Engineer: The target is a bacterial YceI family protein: MWQRFELDPGRSEVRVVAQSSLHPIEATAKSVTGSFVATINKNDEVELPRGREAAGSLRIESSEFHSGNPLLDRETRRRLDTRRHPTIEGVLTGATATAGGYLLRGEVTCMGVTREVRGEVRLEARDGTIALHGSHGFDIRDWGIKPPRLLALKVHPDVEVQLQAVAIEVDG

The starting minibinder is: MFDDLSPEEKFFLKIIIAYLSFYIVKHKLSTAAFDALLDLAAEVFDEDDDDIDELGDYFEKKLN

Folding the sequences together gives this model.
Amino acid sequence: MWQRFELDPGRSEVRVVAQSSLHPIEATAKSVTGSFVATINKNDEVELPRGREAAGSLRIESSEFHSGNPLLDRETRRRLDTRRHPTIEGVLTGATATAGGYLLRGEVTCMGVTREVRGEVRLEARDGTIALHGSHGFDIRDWGIKPPRLLALKVHPDVEVQLQAVAIEVDG
Amino acid sequence: MFDDLSPEEKFFLKIIIAYLSFYIVKHKLSTAAFDALLDLAAEVFDEDDDDIDELGDYFEKKLN
């Protein structure tokens, strides 16, 4: 029987790692929200509906990325155009089981541009919750995002996006 | 401290900060020095300050 799980915003975050002209830059968005359909089987293994029956969504406030430097965060907000596009949204469109978890397919909308994405995720059952770990590389120019620049610091367009989340079963 | 500076004095400080950012990167100096320079920049440049983009463009063209 398929159940609905919701991300716990207090235990769910997205971290972006980008190379730059100087050293790697890390920015983290906390309070990631979303939901998906899954079941935890008798062996405490997480199962997702296969193929197009996979269902889920993800939402990030685009202004919530923090790098530790307020000028870089301002530049990031400008490059993401957070006033006109306050959310980054993902919709799960497919799932294929792999030896280590699932290969997910989805559509990510950022800056009003929607692109198909793929990424592997590992899902672990923990005391009736599901821990999610995923990482995938993206070229931010696919969404029309110009790489941030702050004086001599230039951020490269190829970024690694890491999801770390905990999901809780909900009634309905 | 920087609130006591005239607009002209503040602008010269912005020029110095922008120049040094490119100098540090060009000569592969300390990343800690660059990070400290960015902390200083956060105190001198306002969040809506177009000078940071303009000076960055100027010195990138001039020095690279």

Analyst: Every structure and binding effect here is computed, not measured.

Engineer: What happens with tyrosine in place of the binder's Ser21 and methionine in place of its Ala42?

Analyst: Ser21, in helix 1, touches the target's Leu151 and hydrogen-bonds to the backbone of Ala152. Ala42, in helix 2, rests on the target's Pro70 and Leu71. The mutant scores far below the start and has no reliable pose. Either larger side chain might crowd its site.

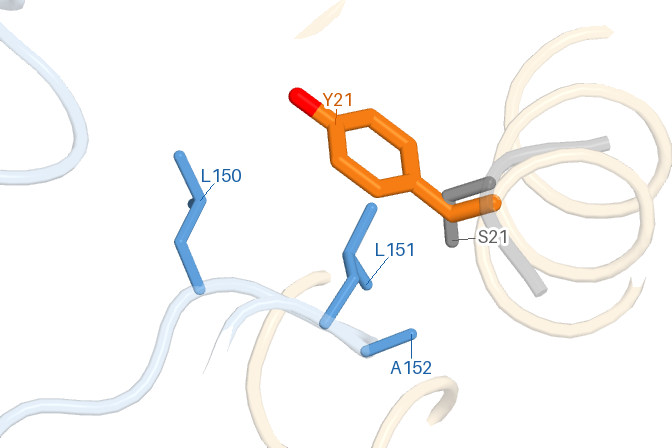
Tyrosine in place of binder Ser21, near target Leu151 and Ala152, with the old side chain gray, the new one orange and target residues blue. These views use one predicted model apiece and draw its polar contacts as dashes; some don't hold up in repeat predictions, and the text doesn't count them.

Engineer: How about leucine in place of the binder's Phe22, with histidine in place of Asp57?

Analyst: Phe22 lies against the target's Leu151 and Ala152, while Asp57, in helix 3, forms a salt bridge with its Arg149. Predicted affinity falls sharply, and the placement becomes uncertain. Losing the ring, the negative charge or both could be responsible.

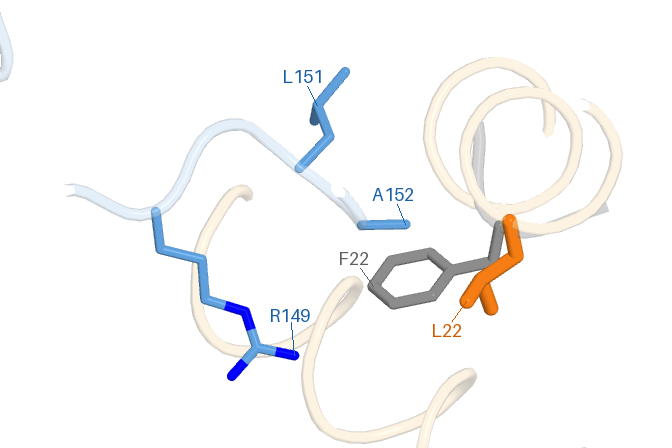
Leucine in place of binder Phe22, with target Arg149, Leu151 and Ala152.

Engineer: And tryptophan in place of the binder's Phe34, plus leucine in place of Glu47?

Analyst: Phe34, in helix 2, meets the target's Leu22 and Leu153. Glu47, in a loop, hydrogen-bonds through its backbone to the target's Arg74. This is a much poorer predicted binder than the start. Without a dependable pose, contacts cannot explain why.

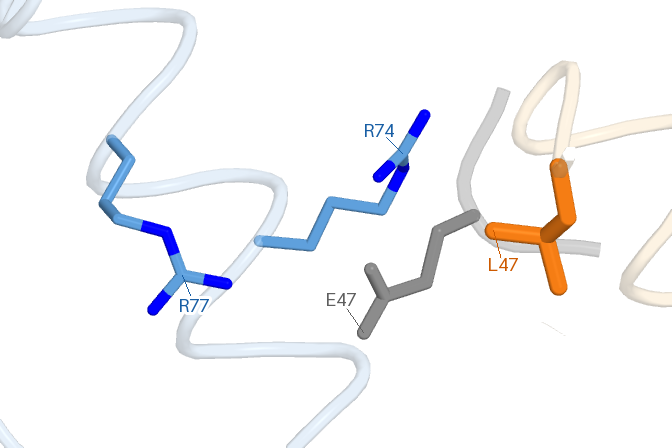
Leucine in place of binder Glu47, with target Arg74 and Arg77.

Engineer: What about valine in place of the binder's Thr31 and tyrosine in place of Ile52?

Analyst: Thr31, in helix 2, touches the target's Leu22 and His23, and Ile52, in helix 3, its Leu150 and Leu151. The mutant ranks better than the start and becomes the best design so far. Val31 keeps the His23 contact. Tyr52 spans the target's Leu71, Glu75, Arg149 and Leu151, and hydrogen-bonds to the backbone of the latter two. A ring with a hydroxyl plausibly suits this partly oily, partly polar site, though Val31 may contribute too.

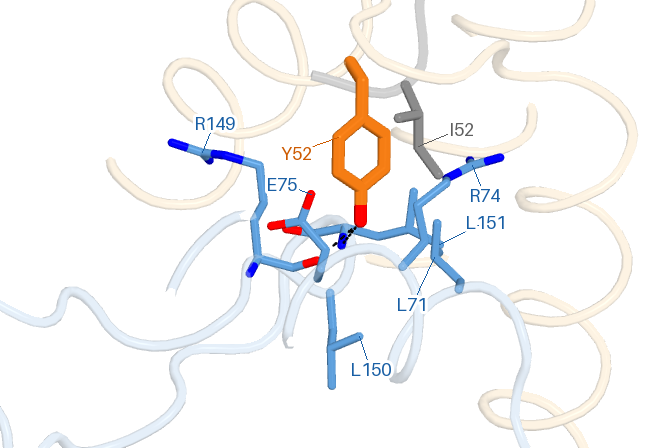
Tyrosine in place of binder Ile52, with target Leu71, Glu75, Arg149 and Leu151.

Engineer: Building on that, what about methionine in place of the binder's Asp35 and glycine in place of Asp53?

Analyst: Asp35 hydrogen-bonds to the target's His23, and Asp53 makes salt bridges with its Arg78 and Arg149. The mutant ranks far worse than the best design so far. Both new residues only graze the target, so those polar links disappear. That probably hurts, and glycine may also loosen helix 3.

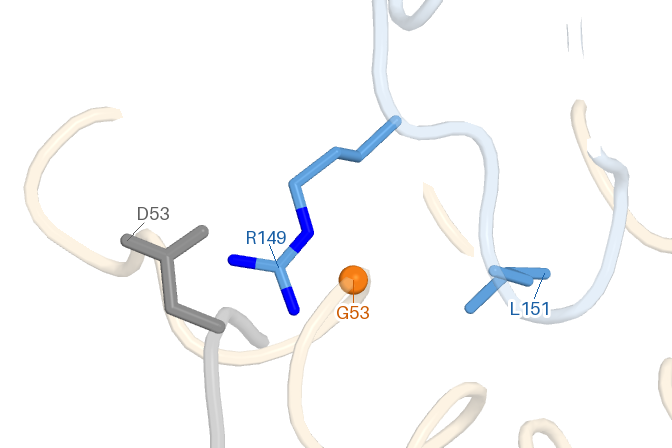
Glycine in place of binder Asp53, with the old binder laid onto the new pose beside target Arg149 and Leu151.

Engineer: Suppose it's histidine in place of the binder's Asp35, with glutamate in place of Ala42?

Analyst: Asp35 has that bond to the target's His23, and Ala42 sits against its Pro70 and Leu71. Predicted affinity falls. His35 preserves the hydrogen bond, but Glu42 touches only Pro70, and the binder's Asp39 loses its bond to the target's Asn69. A charge may be unwelcome on that nonpolar patch.

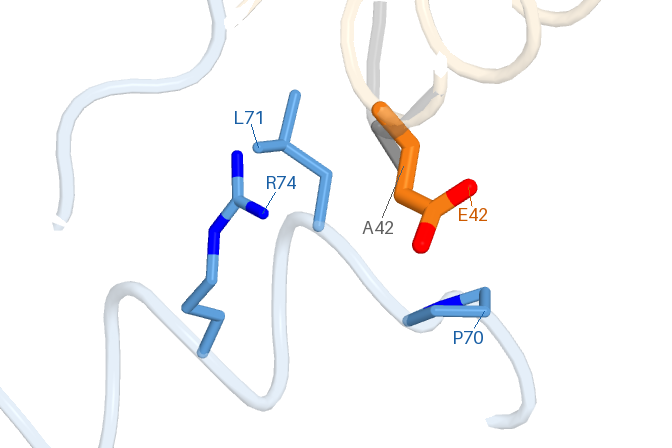
Glutamate in place of binder Ala42, with target Pro70, Leu71 and Arg74.

Engineer: How does lysine in place of the binder's Val25 fare, alongside aspartate in place of Glu47?

Analyst: Val25, in helix 1, contacts the target's Leu153, and Glu47 leans on its Arg74. The pair scores below the best design so far. Asp47 gains a salt bridge with Arg74, while Lys25 trades Leu153 for the target's Ala152. The new bridge may not offset putting a charge beside hydrophobic residues.

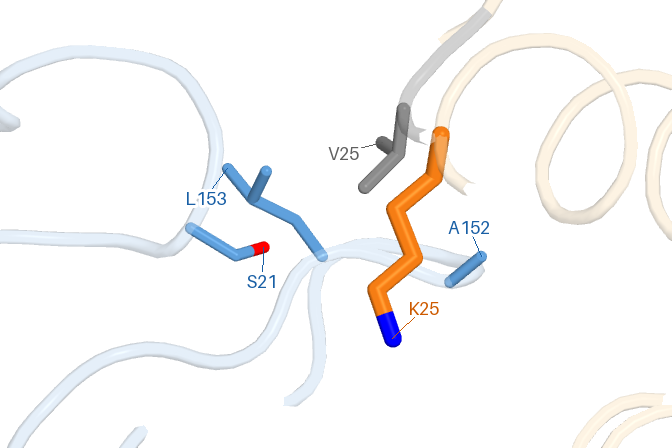
Lysine in place of binder Val25, with target Ser21, Ala152 and Leu153.

Engineer: What about tryptophan in place of the binder's Leu38 and tyrosine in place of Ala42?

Analyst: Leu38, in helix 2, nestles against the target's Asn69, Leu150 and Leu151, and Ala42 against its Pro70 and Leu71. The result is a far poorer predicted binder. Trp38 reaches widely, including to the target's His23, Ile25 and Leu153, but leaves Leu151. Tyr42 swaps Leu71 for the target's Arg74. Two big rings probably disturb the fit despite their reach.

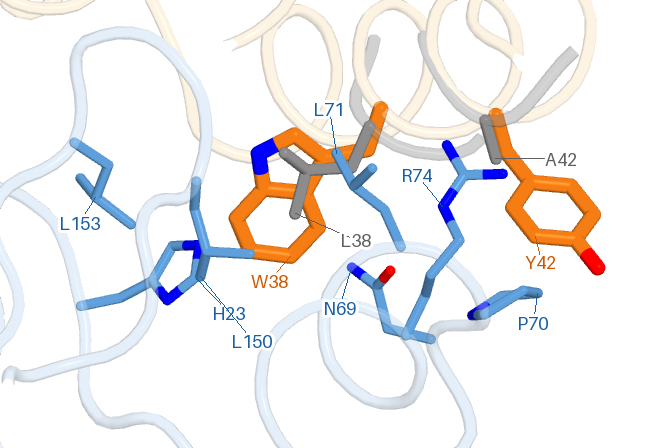
Tryptophan in place of binder Leu38 and tyrosine in place of Ala42, with target His23, Pro70, Leu71, Arg74 and Leu153.

Engineer: And glutamate in place of the binder's Tyr52, with valine in place of Phe59?

Analyst: Tyr52 has its broad packing and bonds to the backbone of the target's Arg149 and Leu151. Phe59, in helix 3, just brushes the target's Ala152. Predicted affinity falls steeply, leaving no trustworthy pose. Losing the tyrosine is the likelier cause, although Phe59 might support the binder's fold.

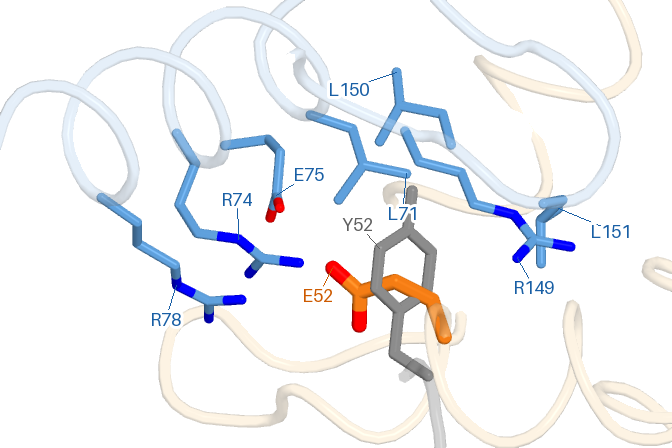
Glutamate in place of binder Tyr52, with target Leu71, Glu75, Arg149 and Leu151.

Engineer: What comes of serine in place of the binder's Ile17 and tyrosine in place of Asp53?

Analyst: Ile17, in helix 1, touches the target's Leu151, and Asp53 pairs with its Arg78 and Arg149. The mutant scores about level with the best design so far, which stays unchanged. Ser17 hardly reaches Leu151. Tyr53 lies against both arginines and hydrogen-bonds to the target's Glu75 and Arg78, perhaps making up for the lost contacts.

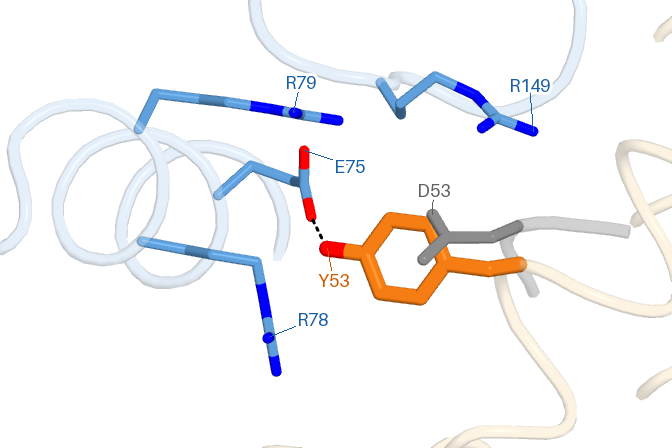
Tyrosine in place of binder Asp53, with target Glu75, Arg78 and Arg149.

Engineer: How about tryptophan in place of the binder's Ile24 and isoleucine in place of Leu38?

Analyst: Ile24 only skims the target's Leu22, whereas Leu38 contacts its Asn69, Leu150 and Leu151. This mutant ranks worse. Trp24 finds no lasting contact. Ile38 keeps both leucines but exchanges Asn69 for the target's Leu71, and the binder's Asp39 loses its bond to Asn69. The different branching may shift helix 2, though neither mutation is isolated.

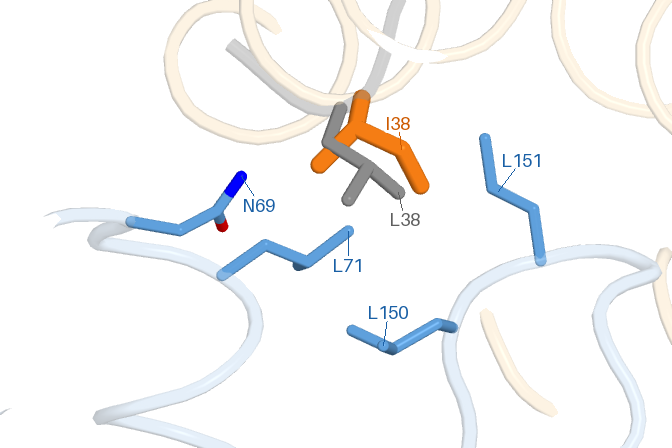
Isoleucine in place of binder Leu38, with target Asn69, Leu71, Leu150 and Leu151.

Engineer: What about methionine in place of the binder's Phe34 and phenylalanine in place of Asp39?

Analyst: Phe34 rests on the target's Leu22, His23 and Leu153, and Asp39 hydrogen-bonds to its Asn69. Predicted affinity rises, and both mutations join the best design so far. Met34 contacts the target's Leu22, Leu151 and Leu153, while Phe39 lies on its Asn69 and Pro70. Flexible methionine may settle more easily among the leucines, and the ring may usefully cover the proline.

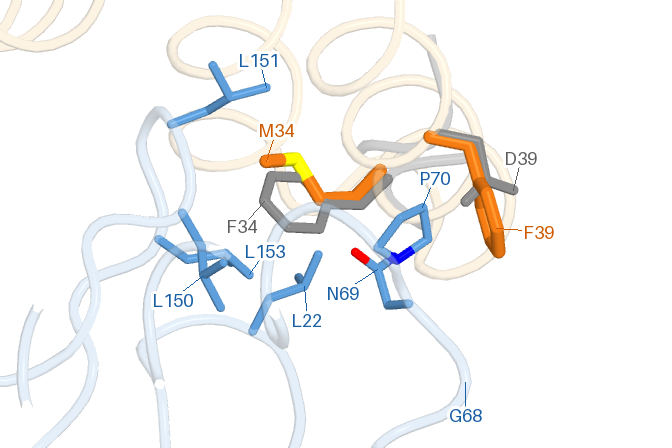
Methionine in place of binder Phe34 and phenylalanine in place of Asp39, with target Leu22, Asn69, Pro70, Leu151 and Leu153.

Engineer: From there, what about glycine in place of the binder's Val25 and arginine in place of Ala42?

Analyst: Val25 now touches the target's Ala152 and Leu153, and Ala42 still meets its Pro70 and Leu71. The mutant scores far below the best design so far, with no convincing pose. Glycine removes a hydrophobic side chain, and arginine adds bulk and positive charge near the target's Arg74. Either could be costly.

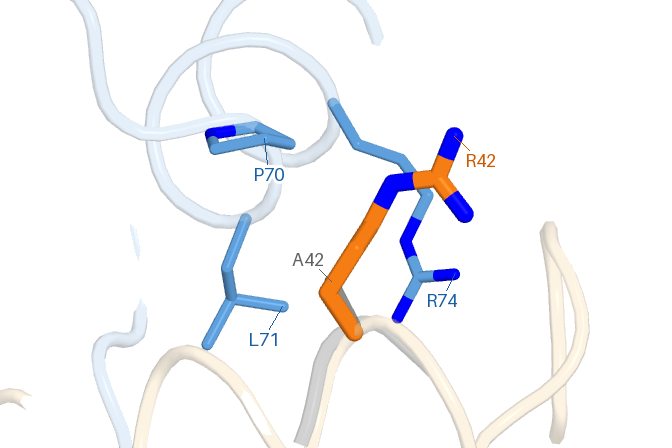
Arginine in place of binder Ala42, with target Pro70, Leu71 and Arg74.

Engineer: And glutamate in place of the binder's Asp46, with glutamine in place of Tyr52?

Analyst: Asp46, in a loop, grazes the target's Arg74. Tyr52 spans its Leu71, Glu75, Arg149 and Leu151. The mutant ranks much worse. Glu46 remains peripheral. Gln52 still touches Leu151 and bonds to the Arg149 backbone, but loses the other backbone bond and the remaining packing. As with glutamate here, polarity alone seems unable to replace the ring.

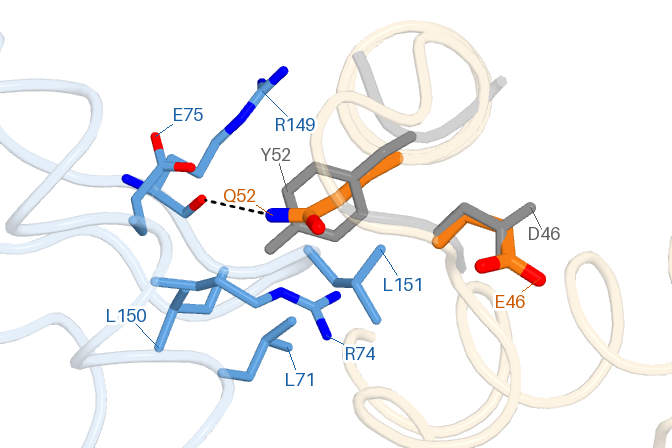
Glutamine in place of binder Tyr52 and glutamate in place of Asp46, with target Leu71, Arg74, Glu75, Arg149 and Leu151.

Engineer: What happens with alanine in place of the binder's Ser21 and leucine in place of Ser30?

Analyst: Ser21 contacts the target's Leu151 and Ala152, bonding to the latter's backbone. Ser30, in a loop, lightly touches the target's Leu22. Predicted affinity falls a long way, and no reliable pose emerges. Tyrosine at 21 also accompanied a large loss, suggesting a need for a small hydroxyl side chain, but both mutants carry a second mutation.

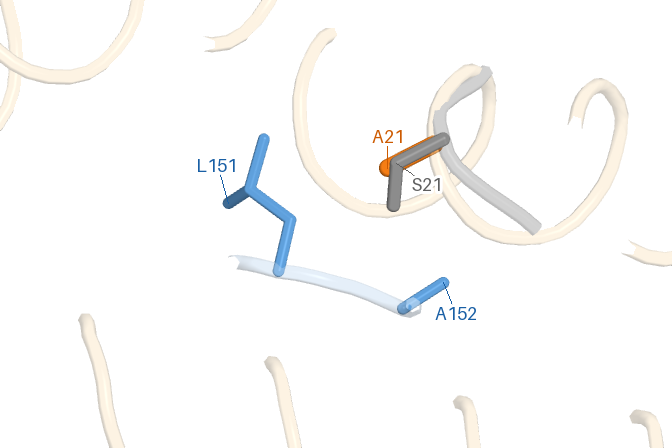
Alanine in place of binder Ser21, with target Leu151 and Ala152.

Engineer: How about lysine in place of the binder's Phe39 and asparagine in place of Gly56?

Analyst: Phe39 covers the target's Asn69 and Pro70, while Gly56, in helix 3, scarcely meets its Arg149. The ranking is about the same, and neither mutation is kept. Lys39 only brushes the target, but Asn56 settles against its Arg149 and Leu151, and the binder's Glu60 regains a salt bridge with Arg149. Gains and losses may cancel.

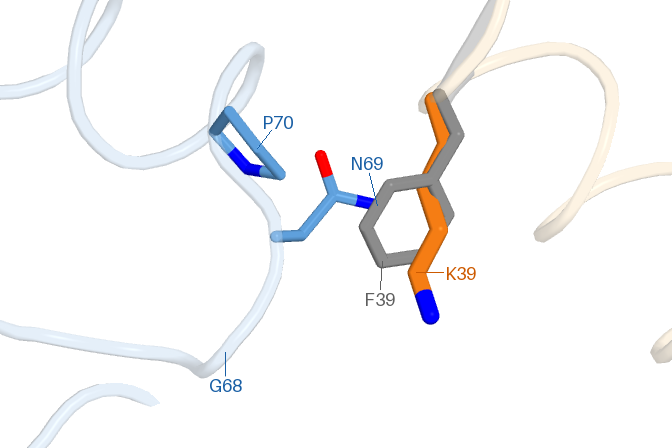
Lysine in place of binder Phe39, with target Gly68, Asn69 and Pro70.

Engineer: And glutamine in place of the binder's Leu38, with lysine in place of Glu54?

Analyst: Leu38 now sits among the target's Leu71, Leu150 and Leu151. Glu54, in helix 3, has no persistent target contact. This is a better predicted binder, so both mutations are kept. Gln38 retains Leu71 and Leu151 and adds a hydrogen bond to the target's Asn69, a plausible source of the gain. Lys54 makes no lasting contact either, but could help through charge or helix stability.

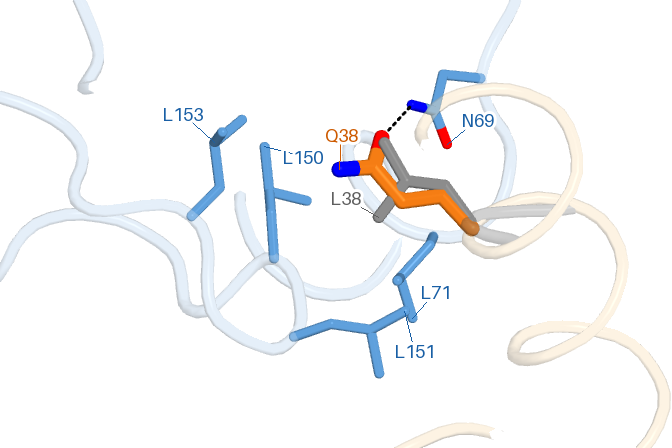
Glutamine in place of binder Leu38, with target Asn69, Leu71, Leu150 and Leu151.

Engineer: Which design comes out best overall?

Analyst: That one, carrying Val31, Met34, Gln38, Phe39, Tyr52 and Lys54. It ranks far better than the start, with a confidently predicted interface: MFDDLSPEEKFFLKIIIAYLSFYIVKHKLSVAAMDALQFLAAEVFDEDDDDYDKLGDYFEKKLN

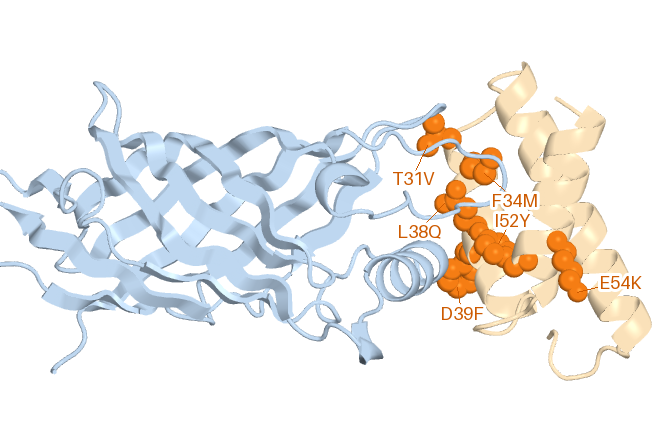
The final complex, with the target pale blue, the binder pale orange and the side chains that differ from the start as orange spheres.

Engineer: So what does this target want from a binder?

Analyst: The predictions favor hydrophobic cover for the target's Leu22, Pro70, Leu71 and Leu151 to Leu153, pinned by hydrogen bonds. On the binder, that means tyrosine at 52 and serine at 21 to bond with the target's backbone, nonpolar residues at 17, 22, 25, 31 and 34, and small alanine at 42. Glutamine at 38 combines packing with a bond to the target's Asn69. Aspartates at 53 and 57 complement the target's arginines, though tyrosine at 53 and lysine at 39 appear tolerable.

The predictions disfavor bulky or charged residues at 42, tryptophan at 34 or 38, lysine at 25, glycine at 25 or 53, and replacing Ser21 or Tyr52. Because the mutations come in pairs, each single-position preference remains an inference.